The target is a protein from Pseudomonadota annotated as 50S ribosomal protein L33.

Target sequence: MADKIVIMLLNLNLERPTTLGAPFFQATVAAVMDLEVEMYFAGDSAKLLIRGVAETIHPGTAHEKSVYSFMQDAHEAGCRFFACAGAMEEHGLTLDNAIPQLDGVHGGGTFIGEVIEDHVVTLTY

Its site combines a hydrophobic helical stretch (F25, T28, V29, A31, V32 and M33) with a more acidic one (F70, D73, E76 and A77). Target loop residues M1, D34, L35, K65 and G78 and strand residue E36 complete the surface. The binder is a 64-residue helical minibinder that meets this site with helices 1 and 3.

Starting binder sequence: MTETEKEAALAALALLRNYFGDLFPDEEYEEIKNAVENDDDLTMEEARKIMAEIKRIYERRRAQ

Computed backbone of the complex, before any changes:
């Protein structure tokens, strides 16, 4: 069994909220299975790391659980959240306006450095 | 745990059941499943520890 999952969030569309819960739910499942889980926020996905954004987005038709609540579940289960530095600059994400669950900022080469390691599985959304 | 957190924990358990196959008997799976479903005070950390213990037990059985 692999011991680490690295998730790239590249293609999330915040204007289509029904697609935004699953990556965090699946990350939560993996973390509860006691796998090491890292999530990289690239492109428009980095907007979810700005305080107040994910709280307003609800993927379910009943609107009971926000995307932020899914993100909180994943982080509580042990997932680590990393912002790609280029996406931060593009969307005005800073360490001062980020959600408390932001664990770090990484340059463009860091993702590749992790996914070439043995026993790492990758998912791209 | 909330309803969504229980769903994630139960999904994790089912995935481990499938991974270990016959090494993880239905009776043992159902006991753990019922414990997770019926304990509203179980935390995500405790659920993770349960899954880690499952992995240790059934990896040992695989090695034998």
């Amino acid at each position: 069994m692999a011991d680490k999952i690295v998730i790239m969030l590249l293609n999330l569309n915040l204007e289509r909220p029904t697609t935004l819960g699953a990556p965090f739910f699946q990350a939560t499942v993996a973390a509860v299975m006691d796998l090491e889980v890292e999530m990289y926020f690239a492109g428009d996905s980095a907007k979810l790391l700005i305080r107040g954004v994910a709280e307003t987005i609800h993927p379910g038709t009943a609107h009971e659980k926000s995307v932020y609540s899914f993100m909180q579940d994943a982080h509580e289960a042990g997932c680590r959240f990393f912002a790609c530095a280029g996406a931060m600059e593009e969307h005005g994400l800073t360490l001062d306006n980020a959600i408390p669950q932001l664990d770090g900022v990484h340059g463009g080469g860091t993702f590749i450095g992790e996914v070439i390691e043995d026993h790492v599985v990758t998912l791209t959304y | 745990m909330t309803e969504t957190e229980k769903e994630a924990a139960l999904a994790a358990l089912a995935l481990l059941r499938n991974y270990f196959g016959d090494l993880f008997p239905d009776e043992e799976y159902e006991e753990i499943k019922n414990a997770v479903e019926n304990d509203d005070d179980l935390t995500m950390e405790e659920a993770r520890k349960i899954m880690a213990e499952i992995k240790r037990i059934y990896e040992r059985r695989r090695a034998q």

All structures here are modeled, and the binding effects estimated from them have not been tested by experiment. Every replacement is in the binder, and each variant is made from and compared with the running best, initially the starting design.

Variant 1, E7V/Y19M/R48E/M51A, greatly underperforms in silico and has no reliably modeled binding mode. In the starting design, binder R48 forms a salt bridge with target D34, while binder M51 rests on target V32 and M33. Glutamate probably repels D34, and alanine offers less hydrophobic surface. Binder E7 and Y19 also contact the target, at F25 and M1, so no single replacement can be blamed.

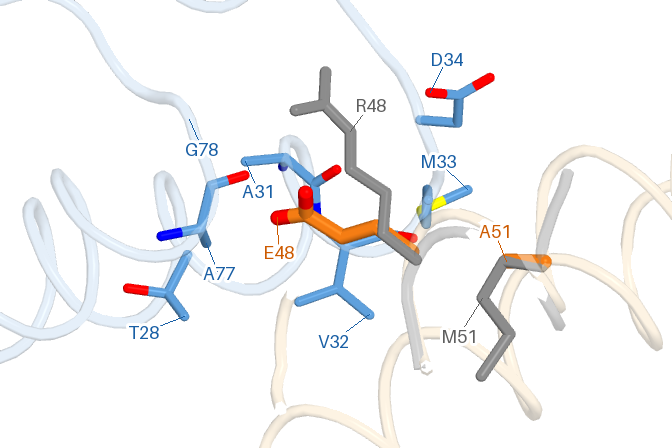
R48E/M51A laid onto the earlier pose near target V32, M33, D34 and A77, with old side chains gray, new ones orange and target residues blue. Each close-up shows one of several predicted models, with close polar atoms joined by dashes; the text counts only contacts that most of the models share.

Variant 2, E7G/A52H, leaves predicted binding about the same and is not carried forward. Glycine gives up most of the contact between binder E7 and target F25. Histidine keeps the packing of binder A52 against target D34 and adds a hydrogen bond, while binder K55 loses contact with target M1. These effects may be minor or may cancel.

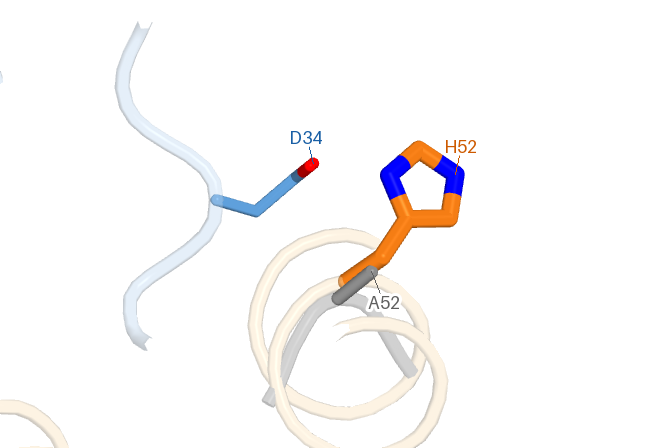
A52H beside target D34.

Variant 3, A9I/Y19W/A47L/R48V, is predicted to be severely damaging, and its placement on the target is uncertain. Valine cannot reproduce the salt bridge from binder R48 to target D34 or its hydrogen bond to the target A77 backbone. Added bulk at binder positions 9 and 47, which previously graze target V32, or at 19, beside target M1, could also contribute.

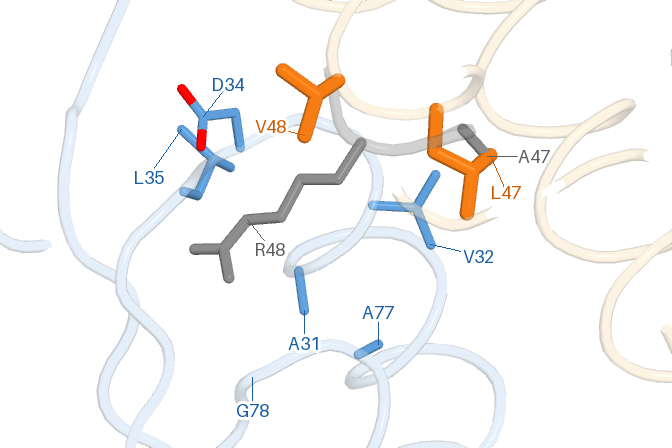
R48V/A47L laid onto the earlier pose near target V32, D34 and A77.

With variant 4, E5Q, predicted binding is much stronger. Binder E5 holds a negative charge close to target D73 and E76. Glutamine is similar in size but neutral, and it hydrogen bonds to both acids while still lying against D73. The gain likely comes from exchanging repulsion for polar pairing. Binder M44 also shifts from target V32 to D73. This variant becomes the running best.

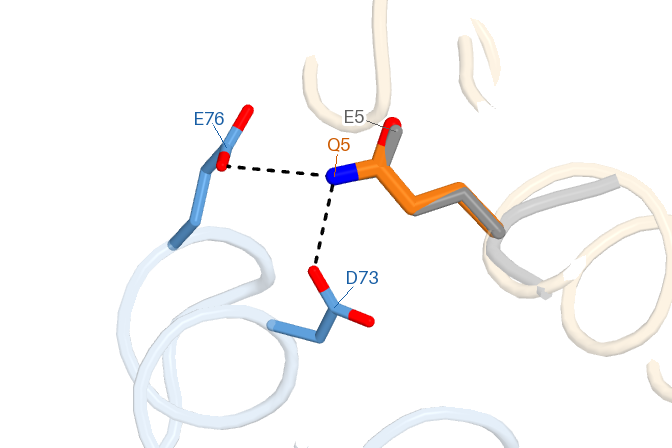
E5Q with target D73 and E76.

For variant 5, L16Y, predicted binding is much weaker. Both side chains contact target M1 and M33, but the rest of helix 1 sits differently. Binder A11 and A12 lose their packing against target V29 and V32, and binder Q5 loses its hydrogen bond to target D73. New hydrogen bonds from binder T2 and T4 to target D73 and K65 apparently do not compensate. In this sequence context, the larger ring may displace the helix.

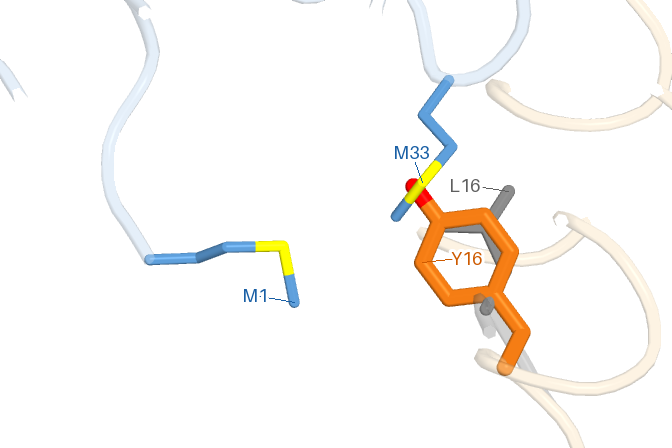
L16Y with target M1 and M33.

Variant 6, Q5E/E7Y/N34E/R62Q, underperforms in silico by a wide margin. Binder position 5 loses its hydrogen bonds to target D73 and E76 and again presents a like charge. Binder Y7 still contacts target F25, and binder positions 34 and 62 make no consistent target contact before or after. Given variant 4, the restored repulsion is the likeliest cause.

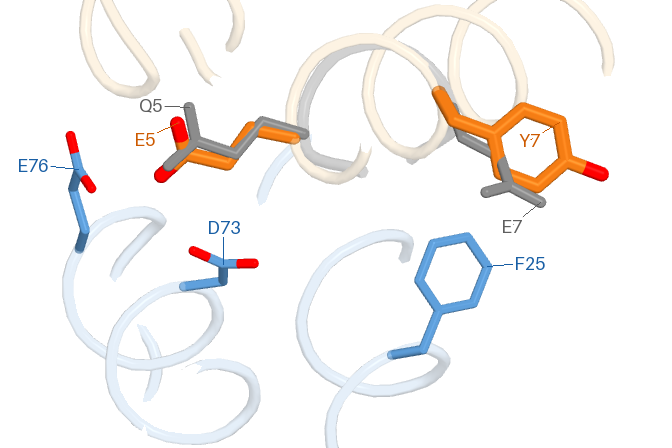
Q5E/E7Y with target F25, D73 and E76.

Variant 7, A52K, is predicted to be tolerated, with no clear gain, and the running best is unchanged. Lysine lies against target D34 as alanine does, but forms no salt bridge. Together with variant 2, this suggests that binder position 52 accepts larger side chains, and that a nearby opposite charge is not necessarily useful.

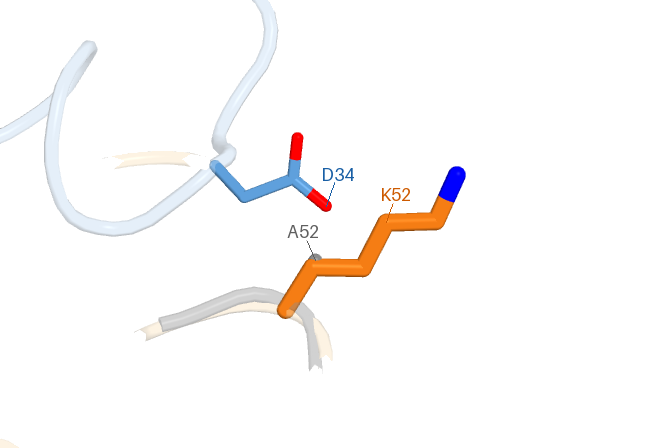
A52K beside target D34.

Variant 8, A11M/M44V, outperforms the running best in silico and takes its place. Binder M11 offers target V29 a longer hydrophobic side chain than alanine. In helix 3, the shorter V44 keeps contact with target E76 and A77 but releases D73. Binder T2 and T4 gain hydrogen bonds to target D73 and K65, although binder Q5 loses a hydrogen bond to D73 and binder R48 no longer packs against target D34. The helices may fit better overall, but the replacements' contributions cannot be separated.

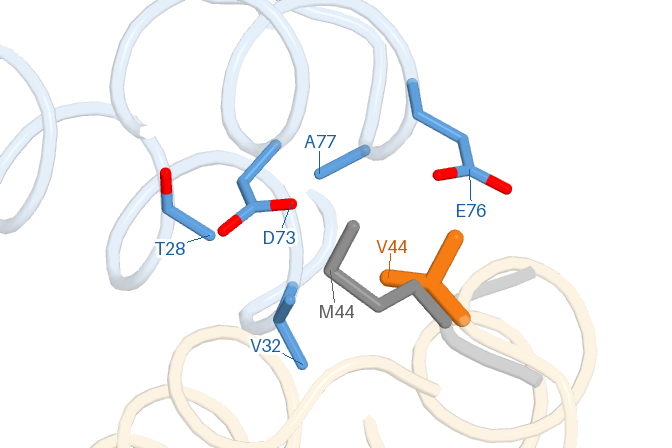
M44V near target V32, D73, E76 and A77.

Variant 9, L16Y/D26L/D41R/E45L, is predicted to be advantageous, and all its replacements pass into the running best. Where binder L16 touches only target M33, tyrosine also reaches M1 and hydrogen bonds to the M33 backbone. Binder R48 regains packing against target D34 and bonds to the target L35 backbone. Binder positions 26 and 41 make no persistent target contact, while binder L45 brushes target E76 and A77, where removing an acid may help.

Tyrosine lacks this backbone bond in variant 5. Its effect therefore seems to depend on context, perhaps on binder M11 and V44, although the accompanying replacements could instead supply the gain.

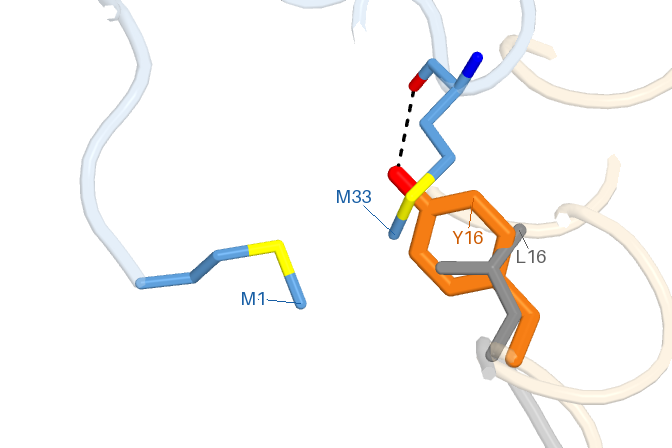
L16Y beside target M1 and M33.

Variant 10, E7A/R48A, has much weaker predicted binding, and no dependable complex emerges. In the running best, binder R48 pairs with target D34, lies against target A31 and V32, and hydrogen bonds to the backbones of target A31, L35 and A77. Alanine has neither the reach nor the polar group for this network. Binder E7 contacts target F25, but its replacement by glycine appears tolerated in variant 2, making R48A the more probable cause.

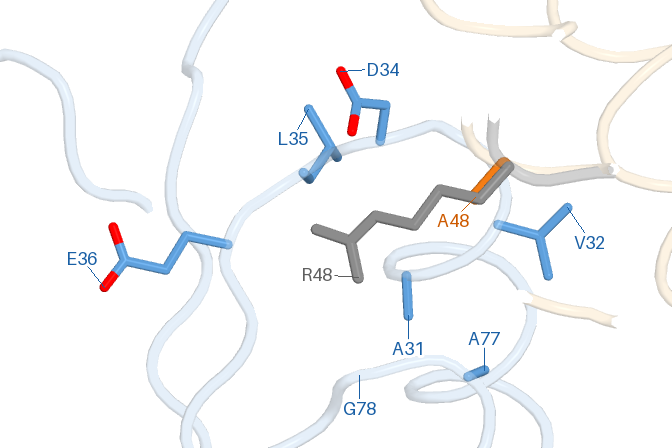
R48A laid onto the earlier pose near target A31, D34, L35 and A77.

Variant 11, A12L/R48E, is predicted to be highly damaging and leaves the binder without a well-defined position. Glutamate would face target D34 with a like charge and cannot donate the hydrogen bonds that arginine makes to the target backbone. Leucine may also crowd target V32 and M33, against which binder A12 fits.

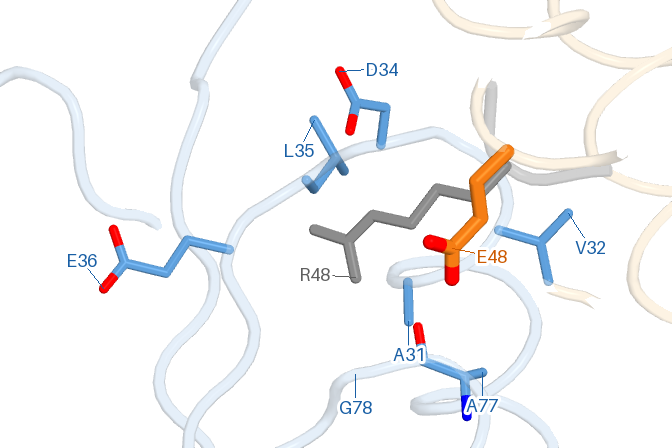
R48E laid onto the earlier pose near target D34, L35, E36 and A77.

Variant 12, T2I/A12F, markedly underperforms in silico, with no trustworthy pose even though binder R48 is retained. Isoleucine lacks the hydroxyl with which binder T2 can hydrogen bond to target D73. Phenylalanine is probably too large for the space that binder A12 occupies against target V32 and M33. Either replacement, or both, could account for the loss.

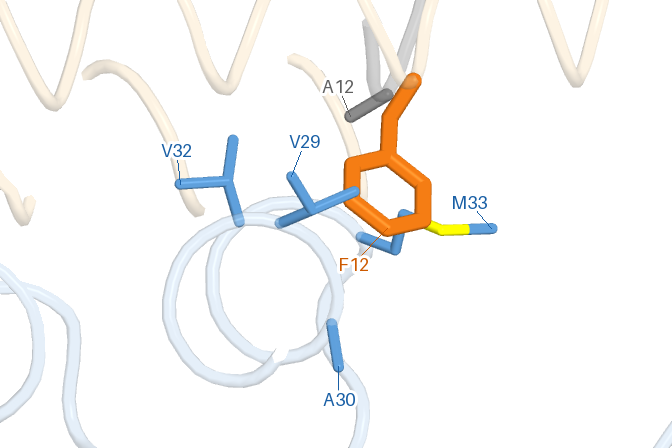
A12F laid onto the earlier pose near target V29, A30, V32 and M33.

With variant 13, A9L/Y16L, predicted binding is weaker. Binder L16 keeps contact with target M1 and M33 but loses the tyrosine's hydrogen bond to the M33 backbone. Binder L9 engages target V32, which alanine only grazes, while binder A12 loses contact with it. Both the missing bond and the altered packing plausibly contribute.

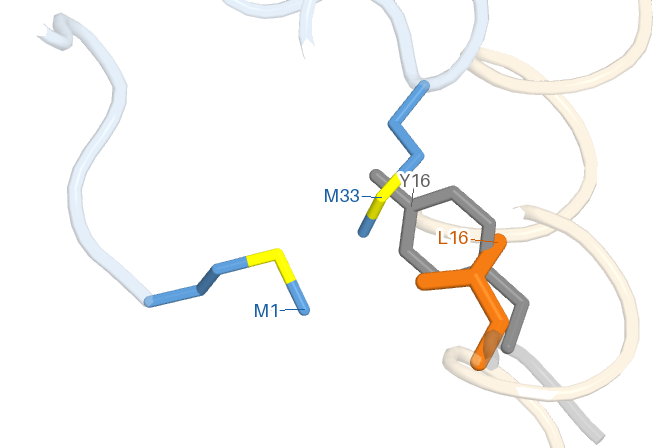
Y16L with target M1 and M33.

Variant 14, E7Y/Y19F/A47G/R48M, is predicted to be very damaging, and its binding geometry is unresolved. Methionine resembles the nonpolar stem of arginine but lacks its charged, hydrogen-bonding tip, suggesting that packing alone is insufficient at binder position 48. Glycine may also destabilize helix 3 near target V32. The effects of binder Y7 and F19, at positions that previously contact target F25 and M1, remain unknown.

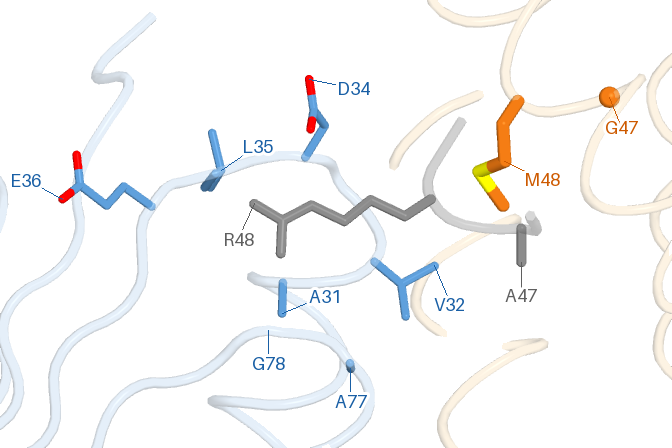
R48M/A47G laid onto the earlier pose near target A31, V32, D34 and A77.

For variant 15, M51D/K55N, predicted binding is far weaker, and the complex cannot be modeled with confidence. Binder M51 covers target V32 and M33, so aspartate would put a charge on a hydrophobic patch next to the acidic target D34. Asparagine may be too short to preserve the hydrogen bond from binder K55 to the D34 backbone.

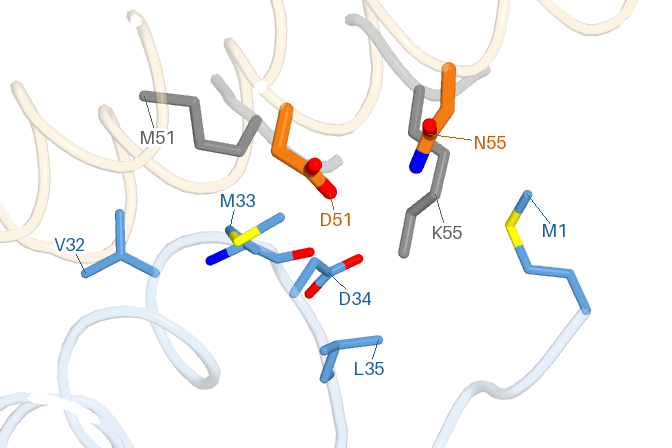
M51D/K55N near target M1, V32, M33 and D34.

Variant 16, Q5E/E7Y/N18V/A47V, substantially underperforms in silico. Glutamate again trades hydrogen bonds for a like charge beside target D73 and E76, and binder A12 and M51 both lose contact with target M33. Binder Y7 stays against target F25, binder position 18 still has no stable target contact, and binder V47 only skims target V32. Added contacts with target M1, D34 and A77 apparently fail to compensate. As in variant 6, Q5E is the leading explanation.

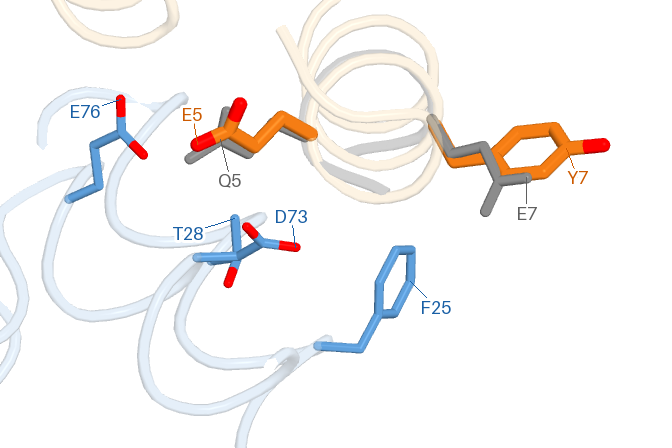
Q5E/E7Y near target F25, T28, D73 and E76.

Variant 17, T4Y/A8Q/M11V/L15Y, shows much weaker predicted binding. Binder Y4 still touches target K65 and F70 but loses the threonine's hydrogen bond to K65 and its contact with target F25. Binder positions 8, 11 and 15 keep their partners among target F25, T28, V29 and M33, yet binder T2 and Q5 lose their hydrogen bonds to target D73. Extra bulk along helix 1 may push its N-terminal end out of place.

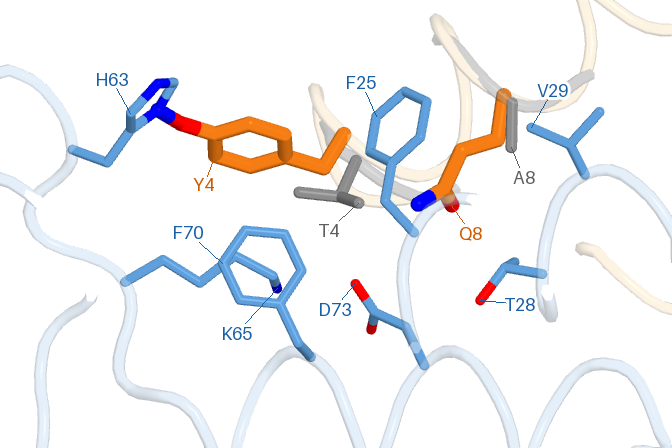
T4Y/A8Q with target F25, T28, V29, K65, F70 and D73.

The overall best is variant 9, which carries E5Q/A11M/L16Y/D26L/D41R/M44V/E45L relative to the starting design. Its predicted binding is much stronger than at the start, and its interface is modeled with confidence.

Final binder sequence: MTETQKEAALMALALYRNYFGDLFPLEEYEEIKNAVENDDRLTVLEARKIMAEIKRIYERRRAQ

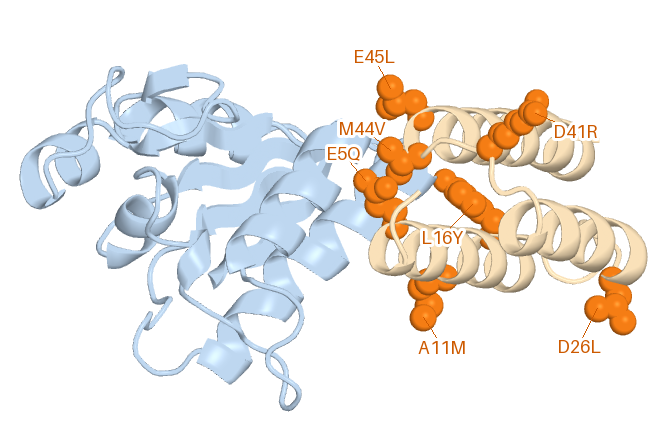
The final complex, with the target pale blue, the binder pale orange and side chains that differ from the start as orange spheres.

Against this target, the predictions favor nonpolar coverage of F25, V29, V32 and M33, surrounded by polar partners for the acids and exposed backbone. In the binder, the small A8 and A12 lie against the hydrophobic helix, with the longer M11, L15 and M51 alongside. Arginine at binder position 48 appears to anchor target D34 and the nearby backbone: every variant lacking it has much weaker predicted binding, although none changes it alone. The clearest single preference is for neutral, hydrogen-bonding glutamine over glutamate at binder position 5, facing target D73 and E76. Binder T2, T4 and K55 add hydrogen bonds at the margins, V44 is favored together with M11, and Y16 appears suitable where it can bond to the target M33 backbone. Binder positions 7 and 52 seem more permissive.

The predictions disfavor acids at binder positions 5, 48 and 51, and combinations that put bulky side chains at 4, 8 or 12. They also argue for judging a larger side chain by the whole interface, since it can keep its own contacts while its neighbors lose theirs.